User: How can a small helical binder hold a protein surface that mixes aromatic rings with many charged side chains? The protein is the Activator of HSP90 ATPase from Actinomycetes, possibly a single domain of it.

Target: MAADRIEREIVVDAPQERVWAVLTEAEHVARWFGDSAEVDLRPGGKMVFGWAQYNSPDHRAVIERVEPPSFFSYRWARRSGEDPVDGNSTLVEFSLSPDGARTRLRVVESGFGRLAVSEDERGTAVKENTEGWISELGELQDYAERTSS

Starting binder: MSFRDKIRAAYETTRTYEEFHAEQLRLLNEFIAENGRDSPAVKSSFLFLPFQGRRAQRKERERLRREGREGR

Backbone model:
Amino acid sequence: MAADRIEREIVVDAPQERVWAVLTEAEHVARWFGDSAEVDLRPGGKMVFGWAQYNSPDHRAVIERVEPPSFFSYRWARRSGEDPVDGNSTLVEFSLSPDGARTRLRVVESGFGRLAVSEDERGTAVKENTEGWISELGELQDYAERTSS
Amino acid sequence: MSFRDKIRAAYETTRTYEEFHAEQLRLLNEFIAENGRDSPAVKSSFLFLPFQGRRAQRKERERLRREGREGR
């Protein structure tokens, strides 16, 4: 049975307030996760991520929890152009805590077992999103550490 | 060989991000032609593709850093 959960943790050499802004403000999100973003930062608010070079302007999410500056979660649809509902979406949770002057950032994506797809497709989703988080969190780290000036 | 397998093979065999990106778009256009832009198979690929692109961009940056050190 494929894993139902992805978990990754990084330490970012930036203050927690900076990392929080990078995760939650649309102009920052568009620099590490897509090339366009919309964020209505409140429970029930919508997010949209876009990658224009792949003609993929419309990956949709709905925010579940917002606890500044330490916790942020959203449910996002697997397919471009779909609103997240039960069966087509997974939950993403970001947790921030201090690590001296740096920030410990943990991401958990879960609920792959509830996707209404075959077991093979579910395993593919877990594998692909694991690879995605590895590379995108690297971009977040680079961006957060280098763009404060 | 599936669309995803073709993309993963391109990731392993191309040397630069430019080469990978060009091949990725070529394969995507073929996949769209075969399946239709609005098909579930194509729509689920639009998250996979940018993730592979980012992996390739980072691979290229690591290669350039390594070559820069060796060329000093």

Reply: It has to cover nonpolar surface while compensating any polar groups it takes away from water. The target presents aromatic F33, W51, Y54 and W76, basic R78 and R79, and an acidic helical stretch with E128, E131, E136, E139 and D142. The binder lays its third helix across this site, with the first two helices alongside. All structures here are computed, and each mutation's effect is inferred from a model's assessment of the interface, not measured.

User: What does L47K do in the binder's third helix?

Reply: It is predicted to weaken binding greatly. L47 rests against target W51, H59 and W76, whereas the lysine variant has no reliable placement. Burying a charge among those rings is probably costly.

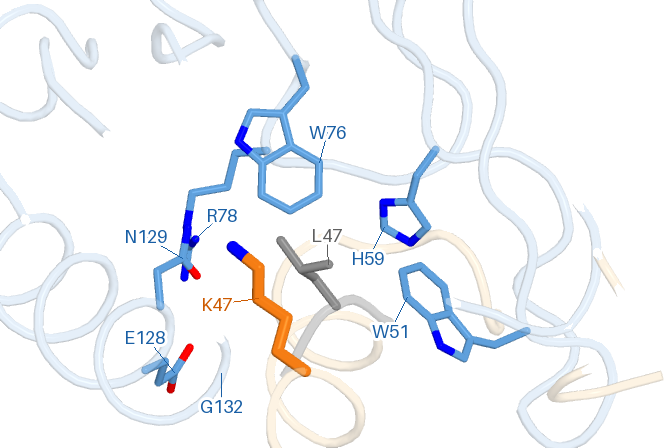
L47K laid onto the earlier pose near target W51, H59 and W76, with the old side chain gray, the new one orange and target residues blue. Here and below, any dashes link polar atoms that lie close in one sampled model; the description keeps to bonds found in a majority of the models.

User: And L49Y, in the same helix?

Reply: The predicted effect is strongly negative. L49 lies against target Y54, and with tyrosine the model cannot settle on a pose. The larger, more polar side chain may not fit beside that ring.

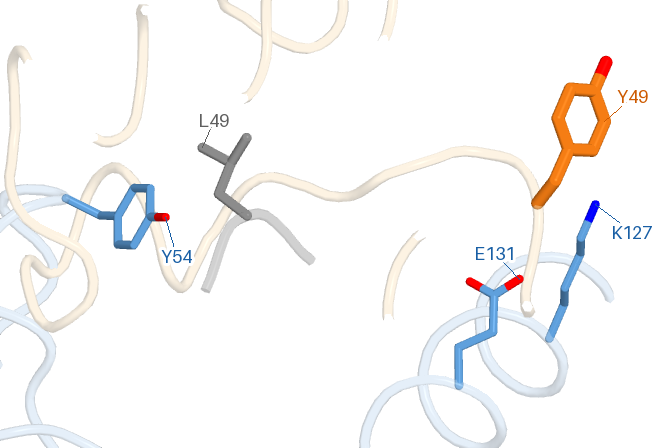
L49Y laid onto the earlier pose near target Y54, K127 and E131.

User: What about R58F, farther along?

Reply: Predicted affinity is much lower. R58 touches target S135 and G138 and forms salt bridges with E139 and D142. The variant's pose is uncertain, but phenylalanine cannot pair with carboxylates, a likely cause.

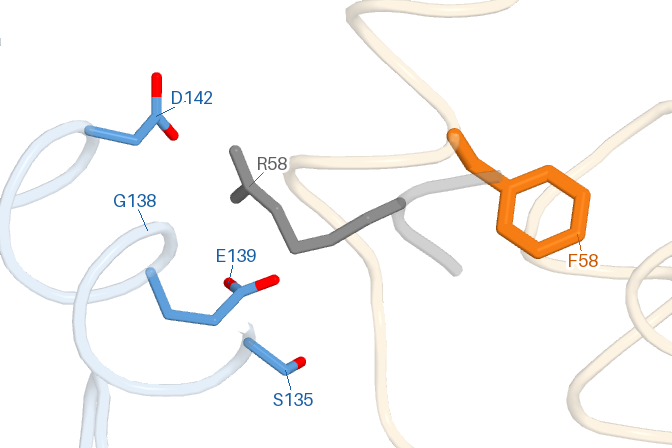
R58F beside target S135, G138, E139 and D142.

User: How does the smaller R58S compare?

Reply: It is less likely to bind than the starting design, by the model, though the drop is milder. Serine makes no lasting target contact, and binder F46 loses its backbone hydrogen bond to target H59. Both substitutions suggest that this acidic patch favors a long, positive side chain.

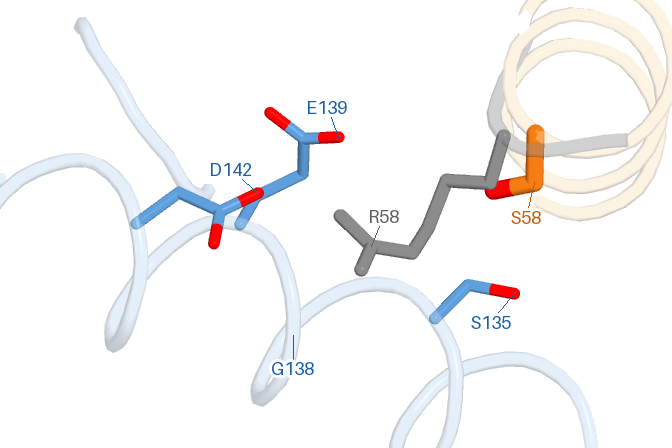
R58S with target S135, G138, E139 and D142.

User: What happens with F46P?

Reply: It is predicted to destabilize the complex severely. F46 contacts target S56 and S80, and its backbone hydrogen-bonds to S56 and H59. No dependable pose emerges with proline, which removes both the aromatic ring and the backbone NH and may distort the helix.

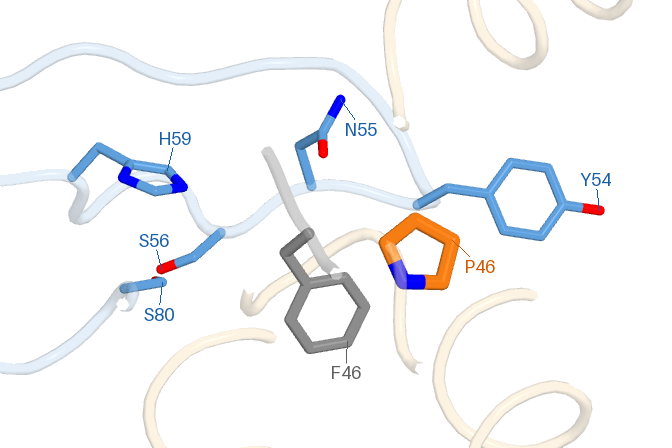
F46P near target S56, H59 and S80.

User: And S44Y, just before it?

Reply: This design is far less likely to bind, by the model. S44 only grazes target R78 and R79, and the variant cannot be placed with confidence. There may be too little room for a ring beside that loop.

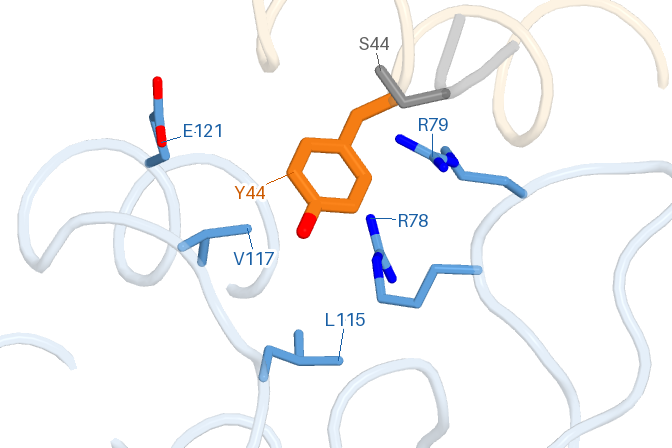
S44Y near target R78, R79 and E121.

User: What does R55H do in the third helix?

Reply: The predicted effect is positive, making this the best design so far. Binder R55 leans on target E131 without a salt bridge, while histidine sits against S135. Binder F46 loses its backbone bond to target H59. A compact ring may suit this helical surface, though the contacts do not clearly explain the gain.

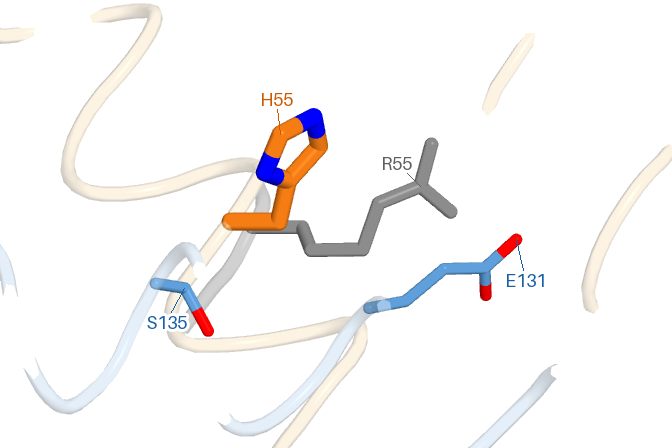
R55H beside target E131 and S135.

User: With H55 carried forward, what about R37H in the loop before that helix?

Reply: Predicted affinity falls sharply. R37 hydrogen-bonds to the backbone of target N55, which histidine hardly reaches. The salt bridge from binder R8 to target E131 also disappears. Arginine's length probably matters here.

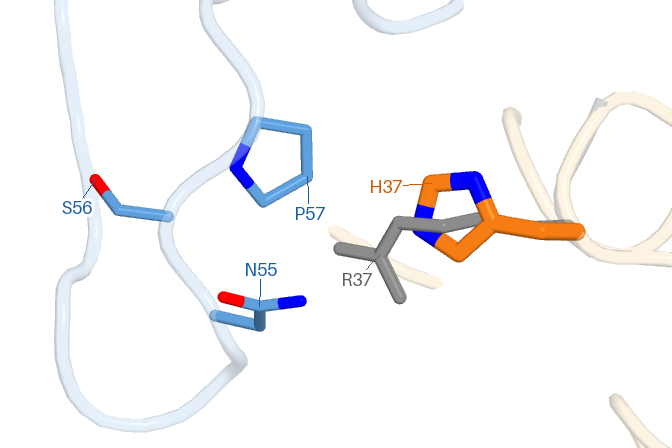
R37H near target N55, S56 and P57.

User: How does R8K fare in the first helix?

Reply: It is predicted to weaken binding. Both residues form a salt bridge with target E131 and sit near the like charge of K127, so the contacts leave the difference unexplained.

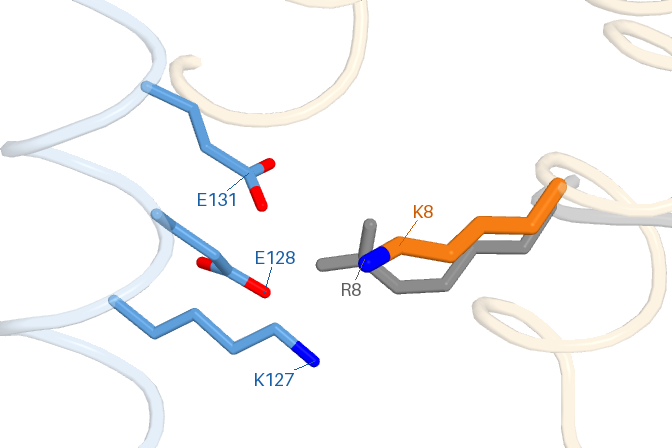
R8K with target K127, E128 and E131.

User: And Y17M in the second helix?

Reply: The predicted effect is large and negative. Y17 hydrogen-bonds to target Q53 in the starting design but only brushes it in the best design so far. The methionine variant lacks a trustworthy pose, and losing so light a contact hardly accounts for that.

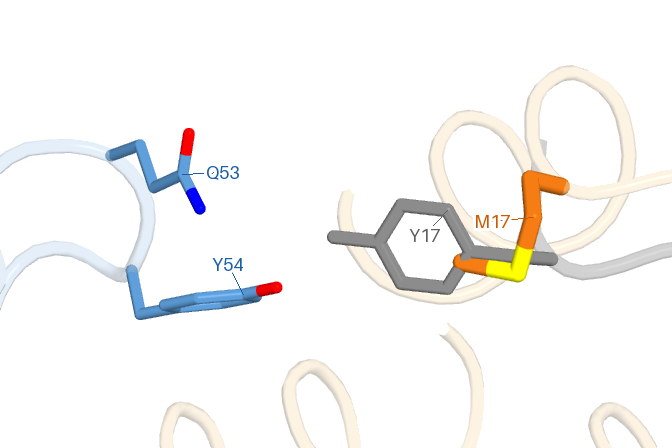
Y17M near target Q53 and Y54.

User: What does R8Y do?

Reply: It is predicted to strengthen binding, and becomes the best design so far. Tyrosine gives up arginine's salt bridge to target E131, but rests against that residue and hydrogen-bonds to both it and K127. Binder H55 also gains contact with target I134. A neutral hydroxyl can engage both charges without the repulsion that arginine or lysine probably meets from K127.

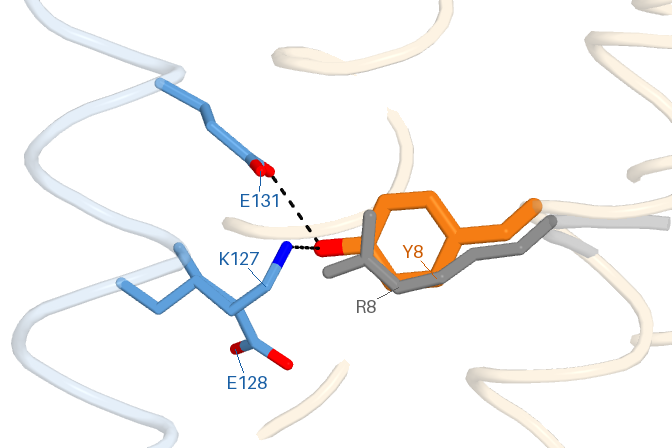
R8Y beside target K127, E128 and E131.

User: With Y8 and H55 in place, what about R37L?

Reply: By the model, it is much less likely to bind. Leucine loses the hydrogen bond to the target's N55 backbone and makes no stable contact instead. Binder R54 also loses its bond to the target's W32 backbone, and H55 leaves I134. As with histidine, a long hydrogen-bond donor seems to be missed.

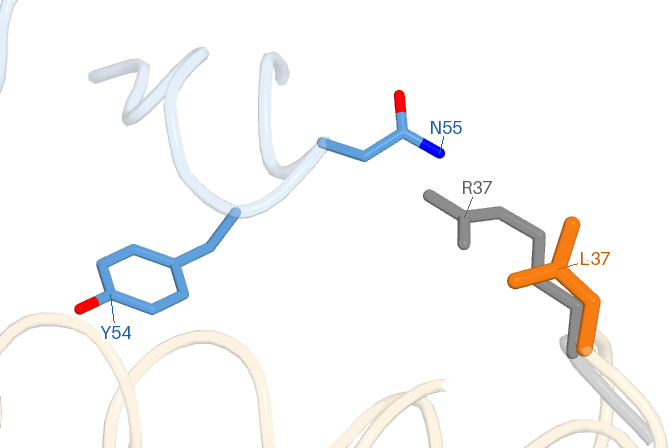
R37L near target Y54 and N55.

User: What about K43T, early in the third helix?

Reply: It is predicted to weaken binding considerably. K43 lies along target R79, forms a salt bridge with E82 and shares a backbone hydrogen bond with S80. Threonine keeps only a faint contact with S80. Contacts elsewhere rearrange, including a new salt bridge from binder R61 to target D142, but apparently cannot make up for the lost grip on this loop.

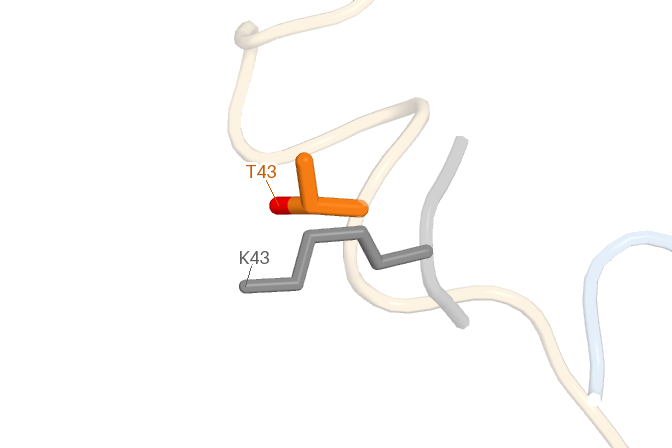
K43T with the old binder laid onto the new pose and no target residue close enough to be drawn.

User: And P50A, in the middle of that helix?

Reply: Predicted affinity is higher, so this is now the best design so far. Alanine contacts target W51 and Y54 just as proline does, while binder H55 loses some contact with target E131. The contacts do not explain the gain. Alanine may favor a more regular helix by restoring a backbone NH while staying small.

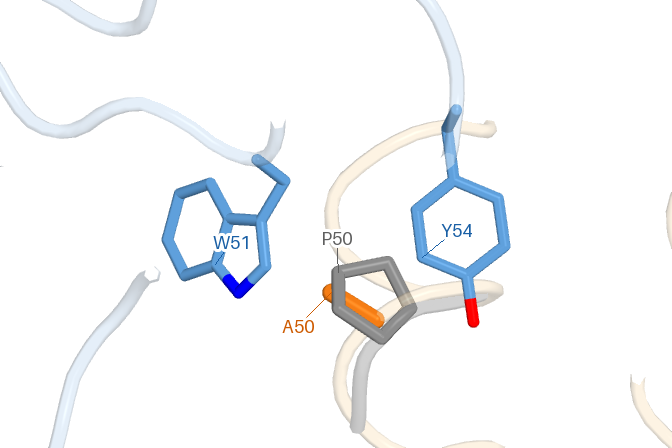
P50A beside target W51 and Y54.

User: Keeping A50 too, what does F51L do next door?

Reply: It is predicted to destabilize the complex markedly. Binder F51 nestles among target F33, N129, G132 and E136, whereas leucine touches only E131 and G132. Binder Q52 loses its hydrogen bond to target E131, and R54 pulls away from S135 and E136, although R58 gains contacts. Leucine probably cannot fill the space as the flat ring does.

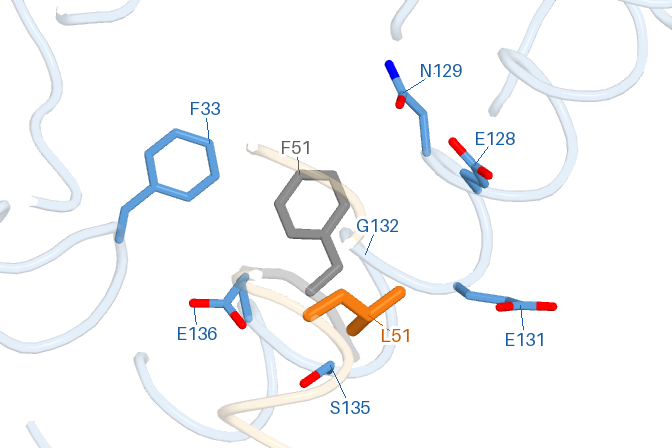
F51L among target F33, N129, E131, G132 and E136.

User: What does reversing the charge with K43D do?

Reply: The predicted effect is heavily negative. Aspartate forms a salt bridge with target R79, but gives up lysine's links to S80 and E82. Binder H21 also loses contact with target Q53 and Y54. Together with threonine, this suggests that the loop favors lysine's reach and positive charge.

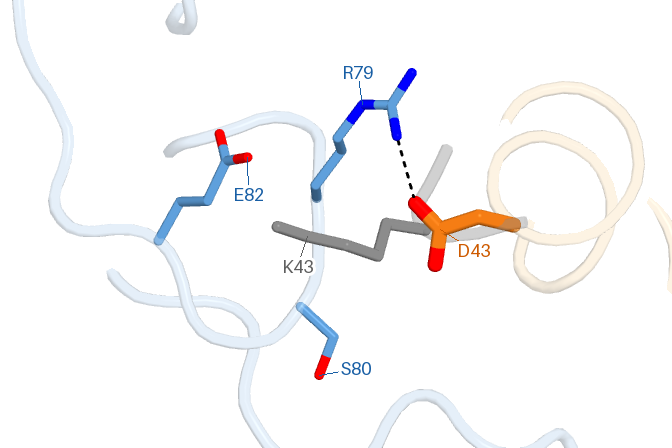
K43D with target R79, S80 and E82.

User: How about Y17N?

Reply: Predicted affinity is far lower. In the best design so far, Y17 hydrogen-bonds to target Q53, while asparagine keeps no regular contact. Hydrogen bonds from binder Q24 and L49 to target Y54 also vanish, as does R37's to N55. Given the methionine result too, tyrosine may help position the binder along this whole loop.

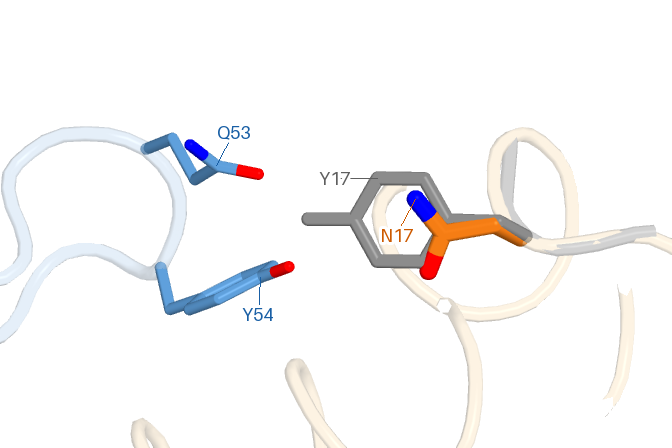
Y17N near target Q53 and Y54.

User: And L47V?

Reply: Predicted affinity is essentially unchanged, and L47 stays. Valine touches the same target residues, W51, H59 and W76. Set against the lysine result, nonpolar character seems to matter more here than exact length.

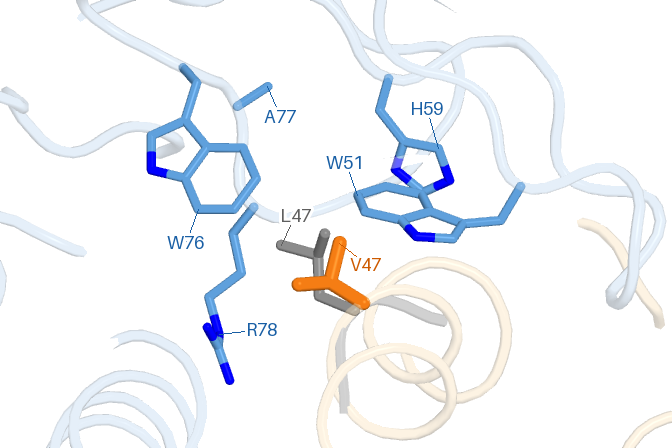
L47V against target W51, H59 and W76.

User: What happens with F48W, beside it?

Reply: It is predicted to weaken binding substantially. Tryptophan keeps phenylalanine's contact with target E128 and adds a hydrogen bond to E131. However, binder K43 loses some contact with target E82, and S44 separates from R79. The larger ring may push that end of the helix away from the loop.

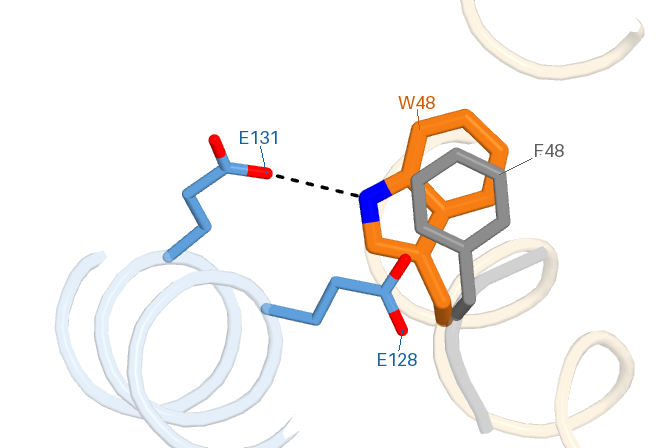
F48W beside target E128 and E131.

User: Which design is best overall?

Reply: The one combining R55H, R8Y and P50A. Its predicted affinity is much higher than the starting design's, and its interface is modelled with confidence.

Final binder: MSFRDKIYAAYETTRTYEEFHAEQLRLLNEFIAENGRDSPAVKSSFLFLAFQGRHAQRKERERLRREGREGR

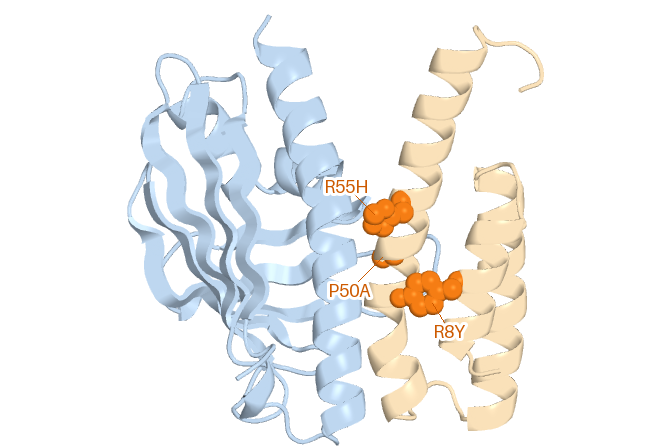
The whole final complex, with the target pale blue, the binder pale orange and side chains that differ from the start as orange spheres.

User: What does this target want from a binder?

Reply: The predictions favor a nonpolar center on the third helix. That means leucine or valine at binder position 47 against target W51, H59 and W76, phenylalanine at 51 reaching F33, and leucine at 49 and alanine at 50 beside Y54. They also favor keeping F46, F48 and a small residue at 44.

Around that center, they favor long, positive side chains: binder K43 for target E82, R37 for the N55 backbone, and R58 for E139 and D142. Binder R54 and R61 also pair with the acidic helix, though neither is tested by mutation. Polar rings do well at the edges, with binder Y8 linking target K127 and E131, H55 against I134 and S135, and Y17 reaching Q53.

They disfavor a charge at 47, proline at 46 or 50, extra bulk at 44, 48 or 49, a smaller side chain at 17 or 51, and shorter replacements for the basic residues at 37, 43 and 58. A new hydrogen bond or salt bridge is not enough for a predicted gain when the surrounding fit suffers.